# Nanobody variants against an archaeal HIT family hydrolase

The target was an archaeal diadenosine tetraphosphate (Ap4A) hydrolase or related HIT family protein: MSDSNECVFCEIIDGIRDATVLVETNECICVLDKYPVNKEHALALPKAHVQHLNEFDTLSFYPFLERAITRVRQQYQPDGLNVGINDGSVAGQTIPHLHWHIIPRYNGDTKDPTGGVRGVIPSERTY

The starting binder was a 118-residue nanobody: EVQLVESGGGVVQPGRSLRLSCAASGFTFSNHAMHWVRQAPGKGLEWIGNIGSLGKTKYNPSLKSLVTISRDDSTNTLYLQMNSLRAEDTAIYYCARASVGSRVIAYWGKGTLVTVSS

Here is the predicted structure of the unmutated complex.
């Protein structure tokens, strides 16, 4: 278990760190990423400080994730989305607090987007 | 809606101790940092300290040795223990919570008056 007192998301929830909040419920928040991959990159996460998918009731979170995705679509009108999670440092998790990336995609934002999330291993992006 | 209700204030003699309580409702108490703030007559607001969602406390350095903040997440209650009370501790004591994503305290109780007098 990581120390939540050093977590940037817990700092946002505690009101110690500023963030743009798109959606908030008693248990969950969706905020804009400070270091976006693409314009309006959002993060959806539980307020509780948990790190991994197997420490969390993911099924109960999906209604919130759907609400967050809907808000991003309505507010920013992207042409597509990549939605995903990095579970553990080996998969690229840099903040040890479970969060879903919602990455808006726009026509022409890359030369060849084929493969989508397969690109986490760049040599295997195409099949 | 967020509600914060302080209790435990009153008249107390110098040198005595007092514990204030704050009952919270309308939000998931265990997910949020909570603050105590006081206002002495004719003075501005003075931040006393806070307690984070995982129990870590921070205090105003000038009050650190005099107060202890604690929380009971099972009863949604925030506490302020004050010891060795002095006349200068006479104030209205407020329980408070910040907004998510903002350092501004947005939710305040009505306060409870503590008067330290012989």
């Amino acid at each position: 278990m990581s120390d939540s007192n050093e977590c940037v998301f817990c700092e946002i929830i505690d009101g110690i760190r500023d963030a743009t909040v798109l959606v908030e419920t008693n248990e969950c928040i969706c905020v804009l990423d400070k270091y976006p991959v693409n314009k309006e990159h959002a993060l959806a996460l539980p307020k509780a400080h948990v790190q991994h998918l197997n420490e969390f009731d993911t099924l109960s979170f999906y209604p919130f994730l759907e609400r967050a995705i809907t808000r991003v679509r309505q507010q920013y009108q992207p042409d597509g989305l990549n939605v995903g999670i990095n579970d553990g440092s080996v998969a690229g998790q840099t903040i040890p607090h479970l969060h879903w990336h919602i990455i808006p995609r726009y026509n022409g934002d890359t030369k060849d987007p084929t493969g989508g999330v397969r690109g986490v291993i760049p040599s295997e992006r195409t099949y | 809606e967020v509600q914060l209700v302080e209790s435990g204030g009153g008249v107390v003699q110098p040198g005595r101790s007092l514990r204030l309580s704050c009952a919270a409702s309308g939000f998931t108490f265990s997910n949020h940092a909570m603050h105590w703030v006081r206002q002495a007559p004719g003075k501005g607001l003075e931040w006393i300290g806070n307690i984070g969602s995982l129990g870590k406390t921070k205090y105003n350095p000038s009050l650190k040795s005099l107060v202890t903040i604690s929380r009971d997440d099972s009863t949604n209650t925030l506490y302020l223990q004050m010891n060795s009370l002095r006349a200068e501790d006479t104030a209205i004591y407020y329980c408070a919570r910040a907004s998510v994503g903002s350092r501004v305290i947005a939710y305040w109780g009505k306060g409870t008056l503590v008067t330290v007098s012989s």

The site combined a hydrophobic patch on the target (Ile12, Ile13, Val21, Ile29) with charged residues, notably Asp14, Asp18, Glu24, Glu27 and Lys47. The binder's CDR3 covered the patch and reached Asp18, CDR1 met Asp14, Glu27 and Lys47, and CDR2 lay against Ser4 and Asn5. Numbering is sequential along each chain and follows no antibody scheme. Every structure and binding effect described here was computed, and none was measured.

1. Asn31Tyr changed a CDR1 residue that hydrogen-bonded to the target's Glu27 and Asn26 backbone and rested against Lys47. The mutation was predicted to be beneficial, and the variant became the baseline. Tyr31 gave up the Asn26 bond, kept the one to Glu27, and lay against Glu27, Lys47 and Ala48, so its ring probably helped by covering more surface. Elsewhere, binder His32 gained a hydrogen bond to the target's Ile13 backbone, while binder Lys56 left target Asn5 and binder Arg103 lost its backbone bond to target Asp18.

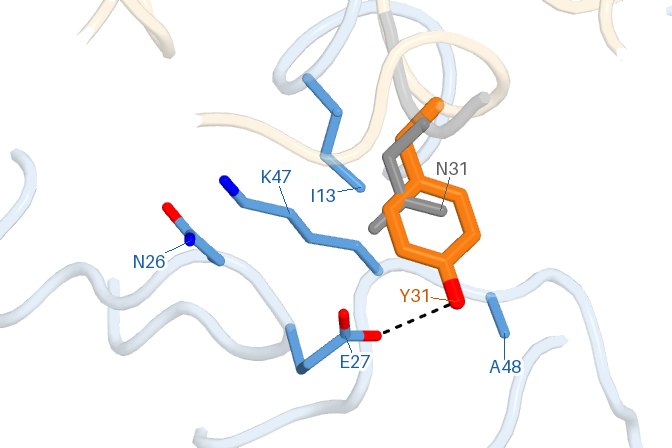
Asn31Tyr is shown with the old side chain in gray, the new one in orange, and target Ile13, Asn26, Glu27, Lys47 and Ala48 in blue. Dashes in these pictures mark polar contacts in a single prediction; the discussion ignores those that don't recur across predictions.

2. Ser102Asn enlarged a CDR3 residue that only grazed target Gly15, Arg17 and Asp18. The calculation strongly disfavored it, and the baseline stood. The variant could not be placed reliably on the target. The serine's faint contacts did not explain so large an effect, though the loop may need a small residue here to hold its shape.

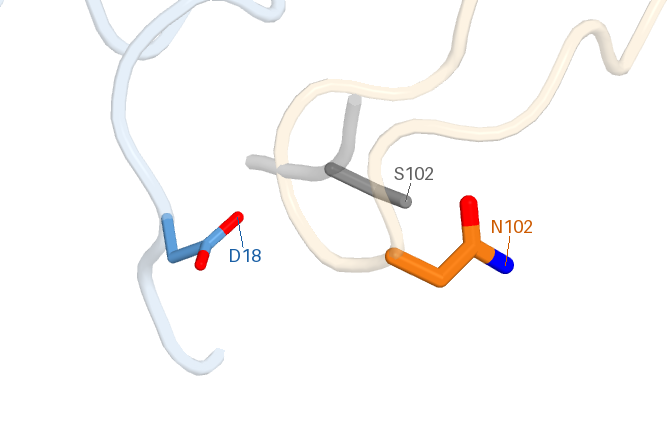
Ser102Asn is laid onto the earlier design's pose, beside target Asp18.

3. Thr28Ile/Gly101Ile altered CDR1 and CDR3 together. Thr28 had hydrogen-bonded to target Glu27, and the Gly101 backbone to the backbones of target Ile12 and Ala19. The variant was expected to be a much weaker binder and was dropped. No trustworthy binding mode emerged. Isoleucine lacks threonine's hydroxyl and could also obstruct the close backbone approach that glycine allows, so either mutation might have contributed.

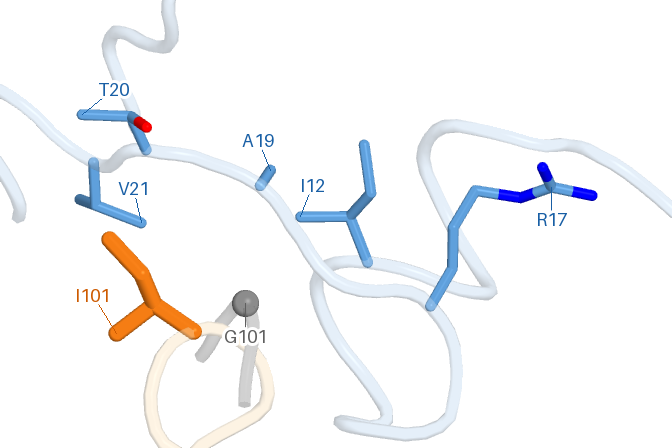
Gly101Ile is laid onto the earlier design's pose, with target Ile12, Arg17, Ala19, Thr20 and Val21.

4. His32Trp/Ala98Ser replaced a CDR1 histidine that hydrogen-bonded to the target's Ile13 backbone and to Lys47, against which it also packed, and a CDR3 alanine that brushed target Asp14 and Gly15. The pair was predicted to be severely damaging and was not kept. The modelled complex was too uncertain to read. An indole plausibly could not fit the histidine's space or reproduce its bonds, but neither mutation was tried alone.

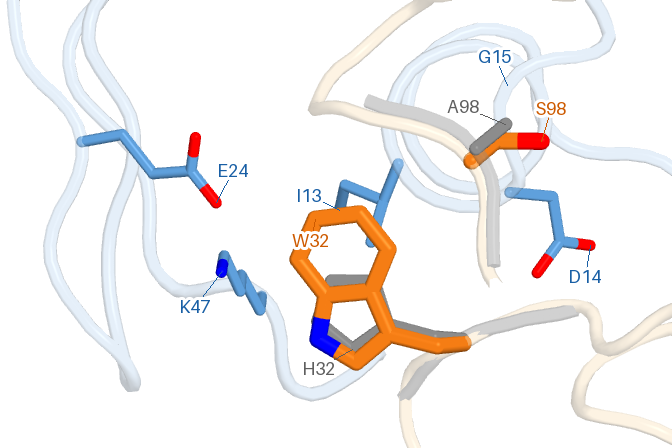
His32Trp/Ala98Ser is overlaid on the earlier design's pose, among target Ile13, Asp14, Gly15, Glu24 and Lys47.

5. Leu54Asn/Ser99Lys changed a CDR2 leucine lying against target Asn5 and a CDR3 serine in marginal contact with target Gly15. This variant outperformed the baseline in silico, and both mutations were carried forward. Asn54 only skimmed target Ser4 and Asn5, and Lys99 remained at the fringe of Gly15, so the contacts did not account for the gain. Polar or charged side chains may simply suit these peripheral positions.

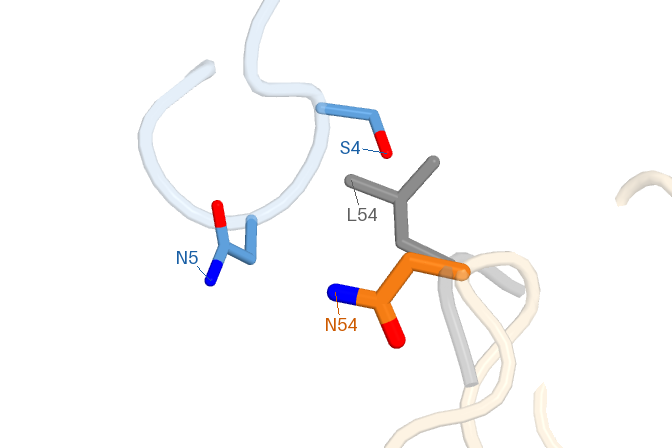
Leu54Asn appears next to target Ser4 and Asn5.

6. Phe27Tyr/Ile105Leu involved a CDR1 residue that lightly touched target Asn26 and a CDR3 residue with no persistent target contact. The pair was predicted to be advantageous and joined the baseline. Tyr27 touched Asn26 just as lightly, and Leu105 found no steady partner. Any benefit was presumably indirect, perhaps through the way the loops were supported.

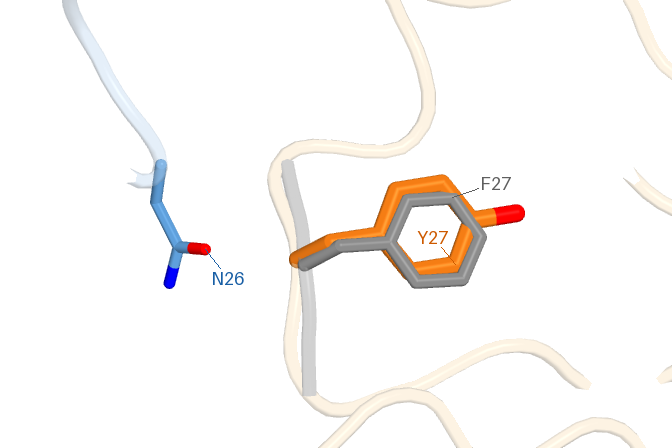
Phe27Tyr is drawn with target Asn26.

7. Gly101Lys put a long, charged side chain on the CDR3 residue whose backbone paired with target Ile12 and Ala19. It was predicted to be highly deleterious, so glycine stayed. No dependable placement was found. As a lone mutation, it showed that this position was sensitive in itself, probably because the pairing requires either very little bulk or a conformation most accessible to glycine.

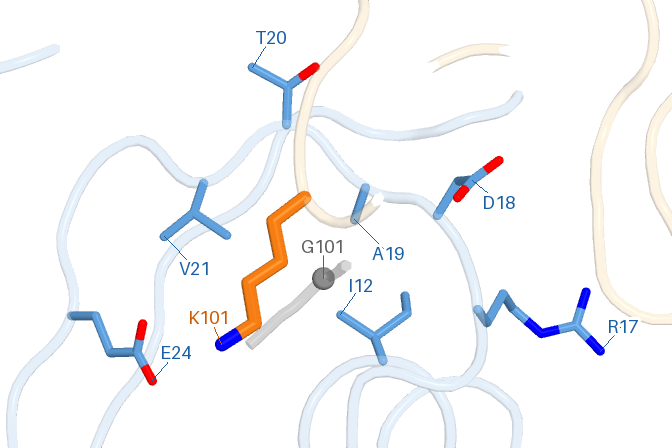
Gly101Lys is shown among target residues including Ile12, Asp18, Ala19 and Glu24.

8. Ser30Thr added a methyl group to a CDR1 residue that made no lasting contact with the target. The mutation was predicted to be neutral, and the baseline kept serine. Thr30 did not engage the target either, which likely explained the indifference.

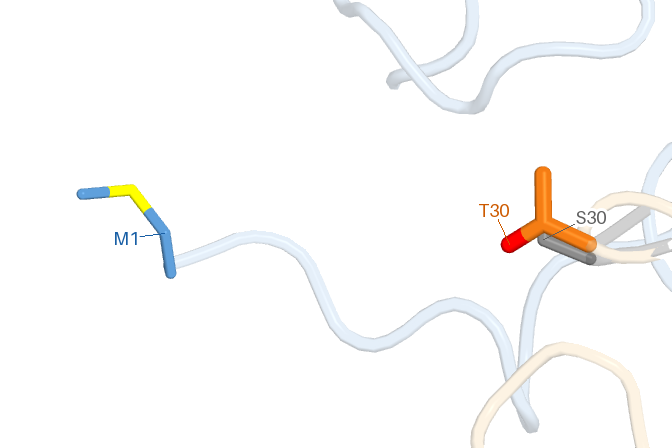
Ser30Thr is drawn with target Met1.

9. Gly101Tyr introduced an aromatic ring where CDR3 bonded to the backbones of target Ile12 and Ala19. The variant underperformed by a wide margin in silico and was set aside. Its position on the target could not be modelled with confidence. Branched, charged and aromatic replacements had now fared alike, suggesting a constraint of space or backbone geometry more than of polarity.

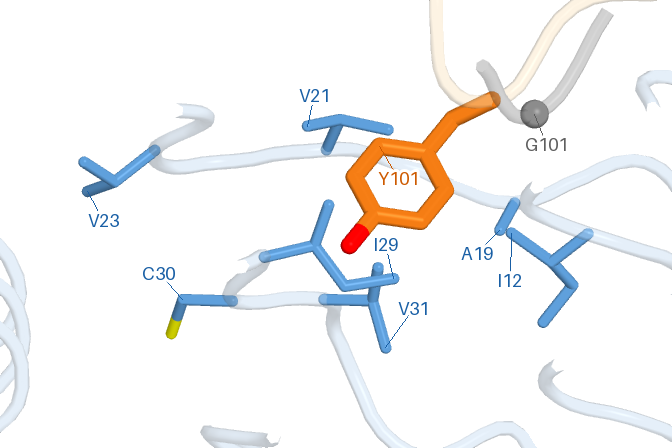
Gly101Tyr is laid onto the earlier design's pose, near target residues including Ile12, Ala19, Val21 and Ile29.

10. Ser30Val/Val100Leu changed the unengaged CDR1 serine along with the CDR3 valine nestled against target Ile12, Ile13, Glu24 and Ile29. The result was expected to be a far weaker binder, and neither mutation was retained. There was no reliable complex to inspect. Leucine overfilling the valine's niche seemed the likelier cause, since position 30 had accepted threonine, but the effects were not separated.

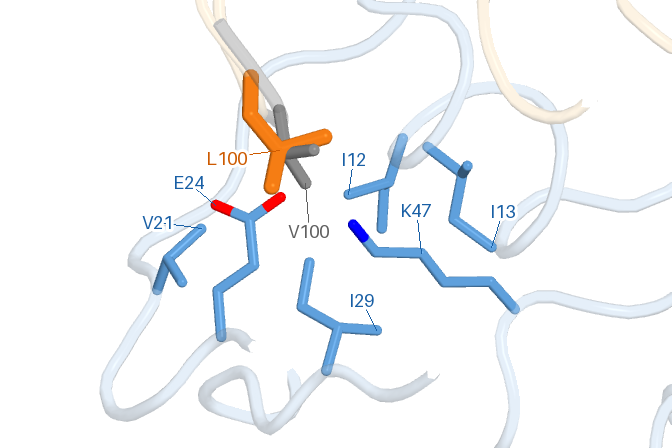
Val100Leu is shown with target Ile12, Ile13, Val21, Glu24, Ile29 and Lys47.

11. Asn54Arg/Val100Pro replaced the CDR2 asparagine, which by now rested on target Asn5, and the same valine on the hydrophobic patch. The calculation heavily disfavored the pair, leaving the baseline unchanged. Arg54 reached target Cys10 and His49 as well as Asn5, while Pro100 kept Ile13, Glu24 and Ile29 but lost Ile12. Binder His32 also lost its bond to target Lys47, and binder Lys56 its regained contact with Asn5. Proline may have filled the niche poorly and strained the loop, although the arginine could share the blame.

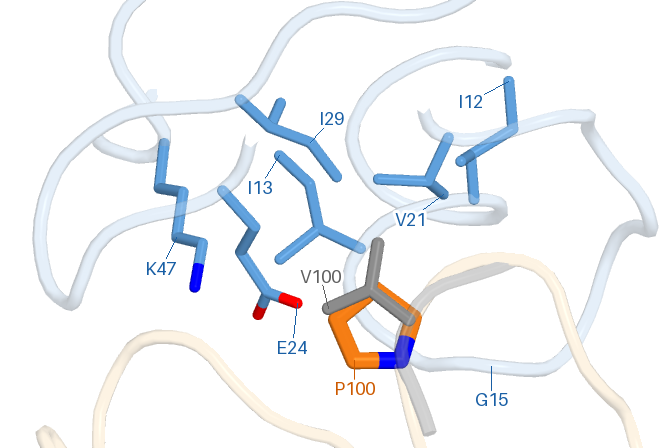
Val100Pro appears among target residues including Ile12, Ile13, Glu24 and Ile29.

12. Tyr31Arg/Arg103Phe removed the CDR1 ring that bonded to target Glu27 and covered Glu27, Lys47 and Ala48. It also removed the CDR3 arginine that formed a salt bridge with target Asp18, lay along Ile16 and bonded to that residue's backbone. The combination was predicted to be very damaging and was discarded. Arg31 touched Lys47 and Ala48 but not Glu27, and Phe103 met Ile16 and Asp18 without polar bonds. Those losses, perhaps with repulsion between Arg31 and target Lys47, apparently outweighed a new bond from binder Thr28 to the target's Asn26 backbone.

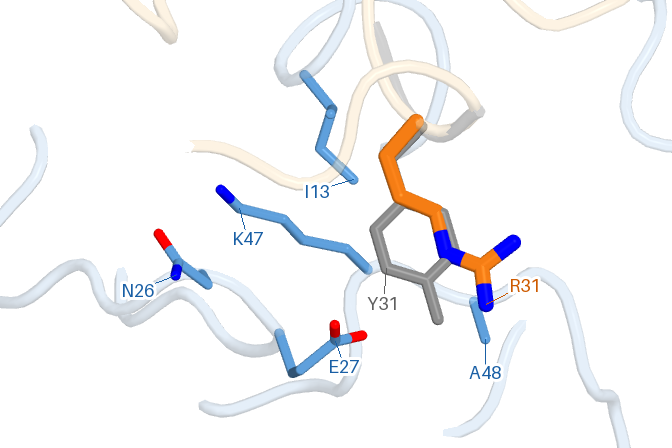
Tyr31Arg is drawn with target Ile13, Asn26, Glu27, Lys47 and Ala48.

13. Ser30Arg/Tyr31Phe placed a charge at the non-contacting CDR1 position and took the hydroxyl from the tyrosine that bonded to target Glu27. The pair was predicted to be tolerated, roughly matching the baseline without replacing it. Phe31 lost the hydrogen bond but still covered Glu27, Lys47 and Ala48, and Arg30 just reached Glu27. Binder Thr28 gained packing against Glu27 and a bond to the target's Asn26 backbone. The ring therefore seemed more important than its hydroxyl, though these gains could have masked a cost.

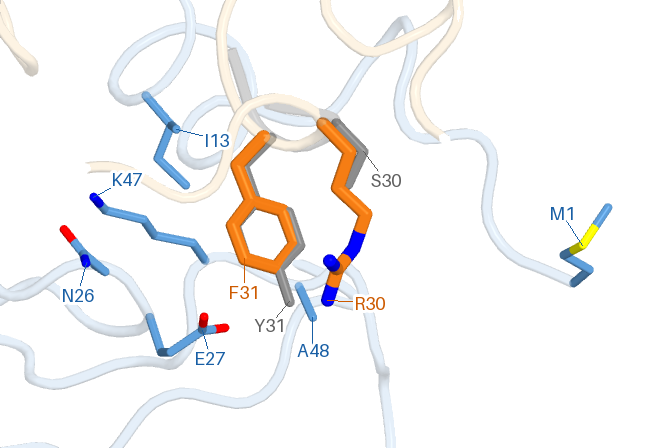
Ser30Arg/Tyr31Phe is shown with target residues including Asn26, Glu27, Lys47 and Ala48.

14. Val100Ile added one carbon to the side chain seated against target Ile12, Ile13, Glu24 and Ile29. The variant was expected to be a weaker binder, though by less than the leucine and proline double mutants, and valine was retained. Ile100 kept all those neighbors and also reached target Val21. Because the extra contact did not help, the niche was probably already well filled by valine.

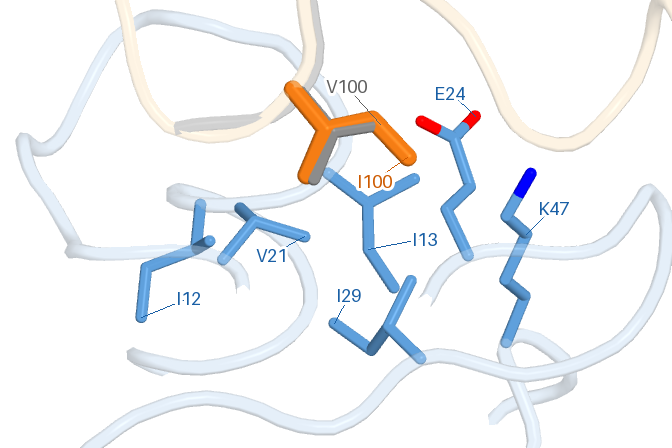
Val100Ile appears with target Ile12, Ile13, Val21, Glu24, Ile29 and Lys47.

15. Tyr27His/Tyr31Trp exchanged two CDR1 rings, the first grazing target Asn26 and the second bonded to Glu27 and spread over Glu27, Lys47 and Ala48. The variant greatly underperformed in silico and was not adopted. His27 still grazed Asn26, and Trp31 kept the packing without the hydrogen bond. Binder Thr28 and His32 lost their respective bonds to target Glu27 and Lys47. Binder Ala33 traded packing on target Asp14 for a bond between their backbones, and binder Arg103 regained its backbone bond to target Asp18. The larger indole, the change at position 27, or both may have shifted CDR1 away from its polar partners.

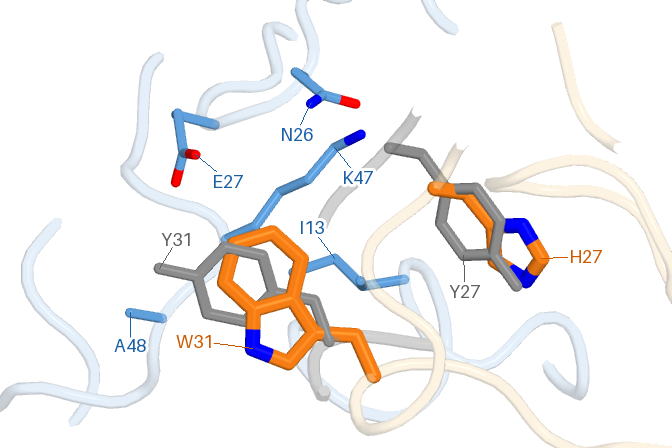
Tyr27His/Tyr31Trp is drawn with target Ile13, Asn26, Glu27, Lys47 and Ala48.

The best design overall was variant 6, carrying Phe27Tyr/Asn31Tyr/Leu54Asn/Ser99Lys/Ile105Leu. It had a confidently modelled interface and was expected to be a much stronger binder than the start.

Its sequence was: EVQLVESGGGVVQPGRSLRLSCAASGYTFSYHAMHWVRQAPGKGLEWIGNIGSNGKTKYNPSLKSLVTISRDDSTNTLYLQMNSLRAEDTAIYYCARAKVGSRVLAYWGKGTLVTVSS

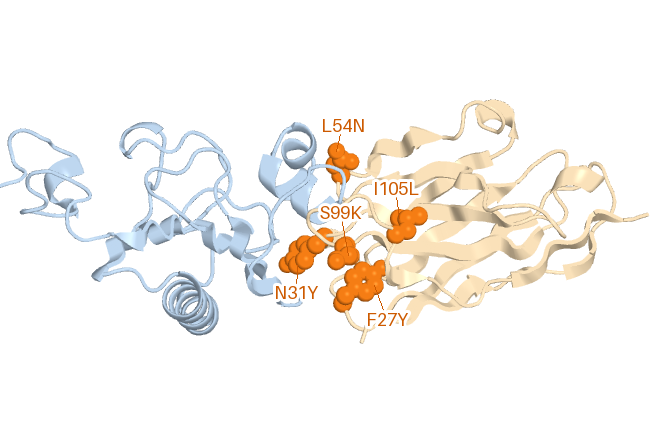
The whole final complex is shown with the target in pale blue, the binder in pale orange, and side chains that differ from the start as orange spheres.

Against this target, the predictions favored a compact CDR3 tip, with valine at 100 on the target's Ile12, Ile13 and Ile29, glycine at 101 pairing with the target backbone, and serine at 102. In CDR1 they favored a tyrosine-sized aromatic ring at 31 across target Glu27, Lys47 and Ala48. Polar contacts surrounded these positions, though none was tested by a single mutation: binder Thr28 with target Glu27, binder His32 with target Ile13 and Lys47, binder Ala33 and Ser53 with target Asp14, and binder Arg103 with target Asp18.

The calculation disfavored bulky residues at 101, asparagine at 102 and even modest growth at 100, along with double mutants that put tryptophan at 31 or 32 or removed Arg103. There was more latitude at the binder's periphery, where position 30 accepted threonine or arginine, and paired changes at 54 and 99 and at 27 and 105 were predicted to help without clear new contacts of their own.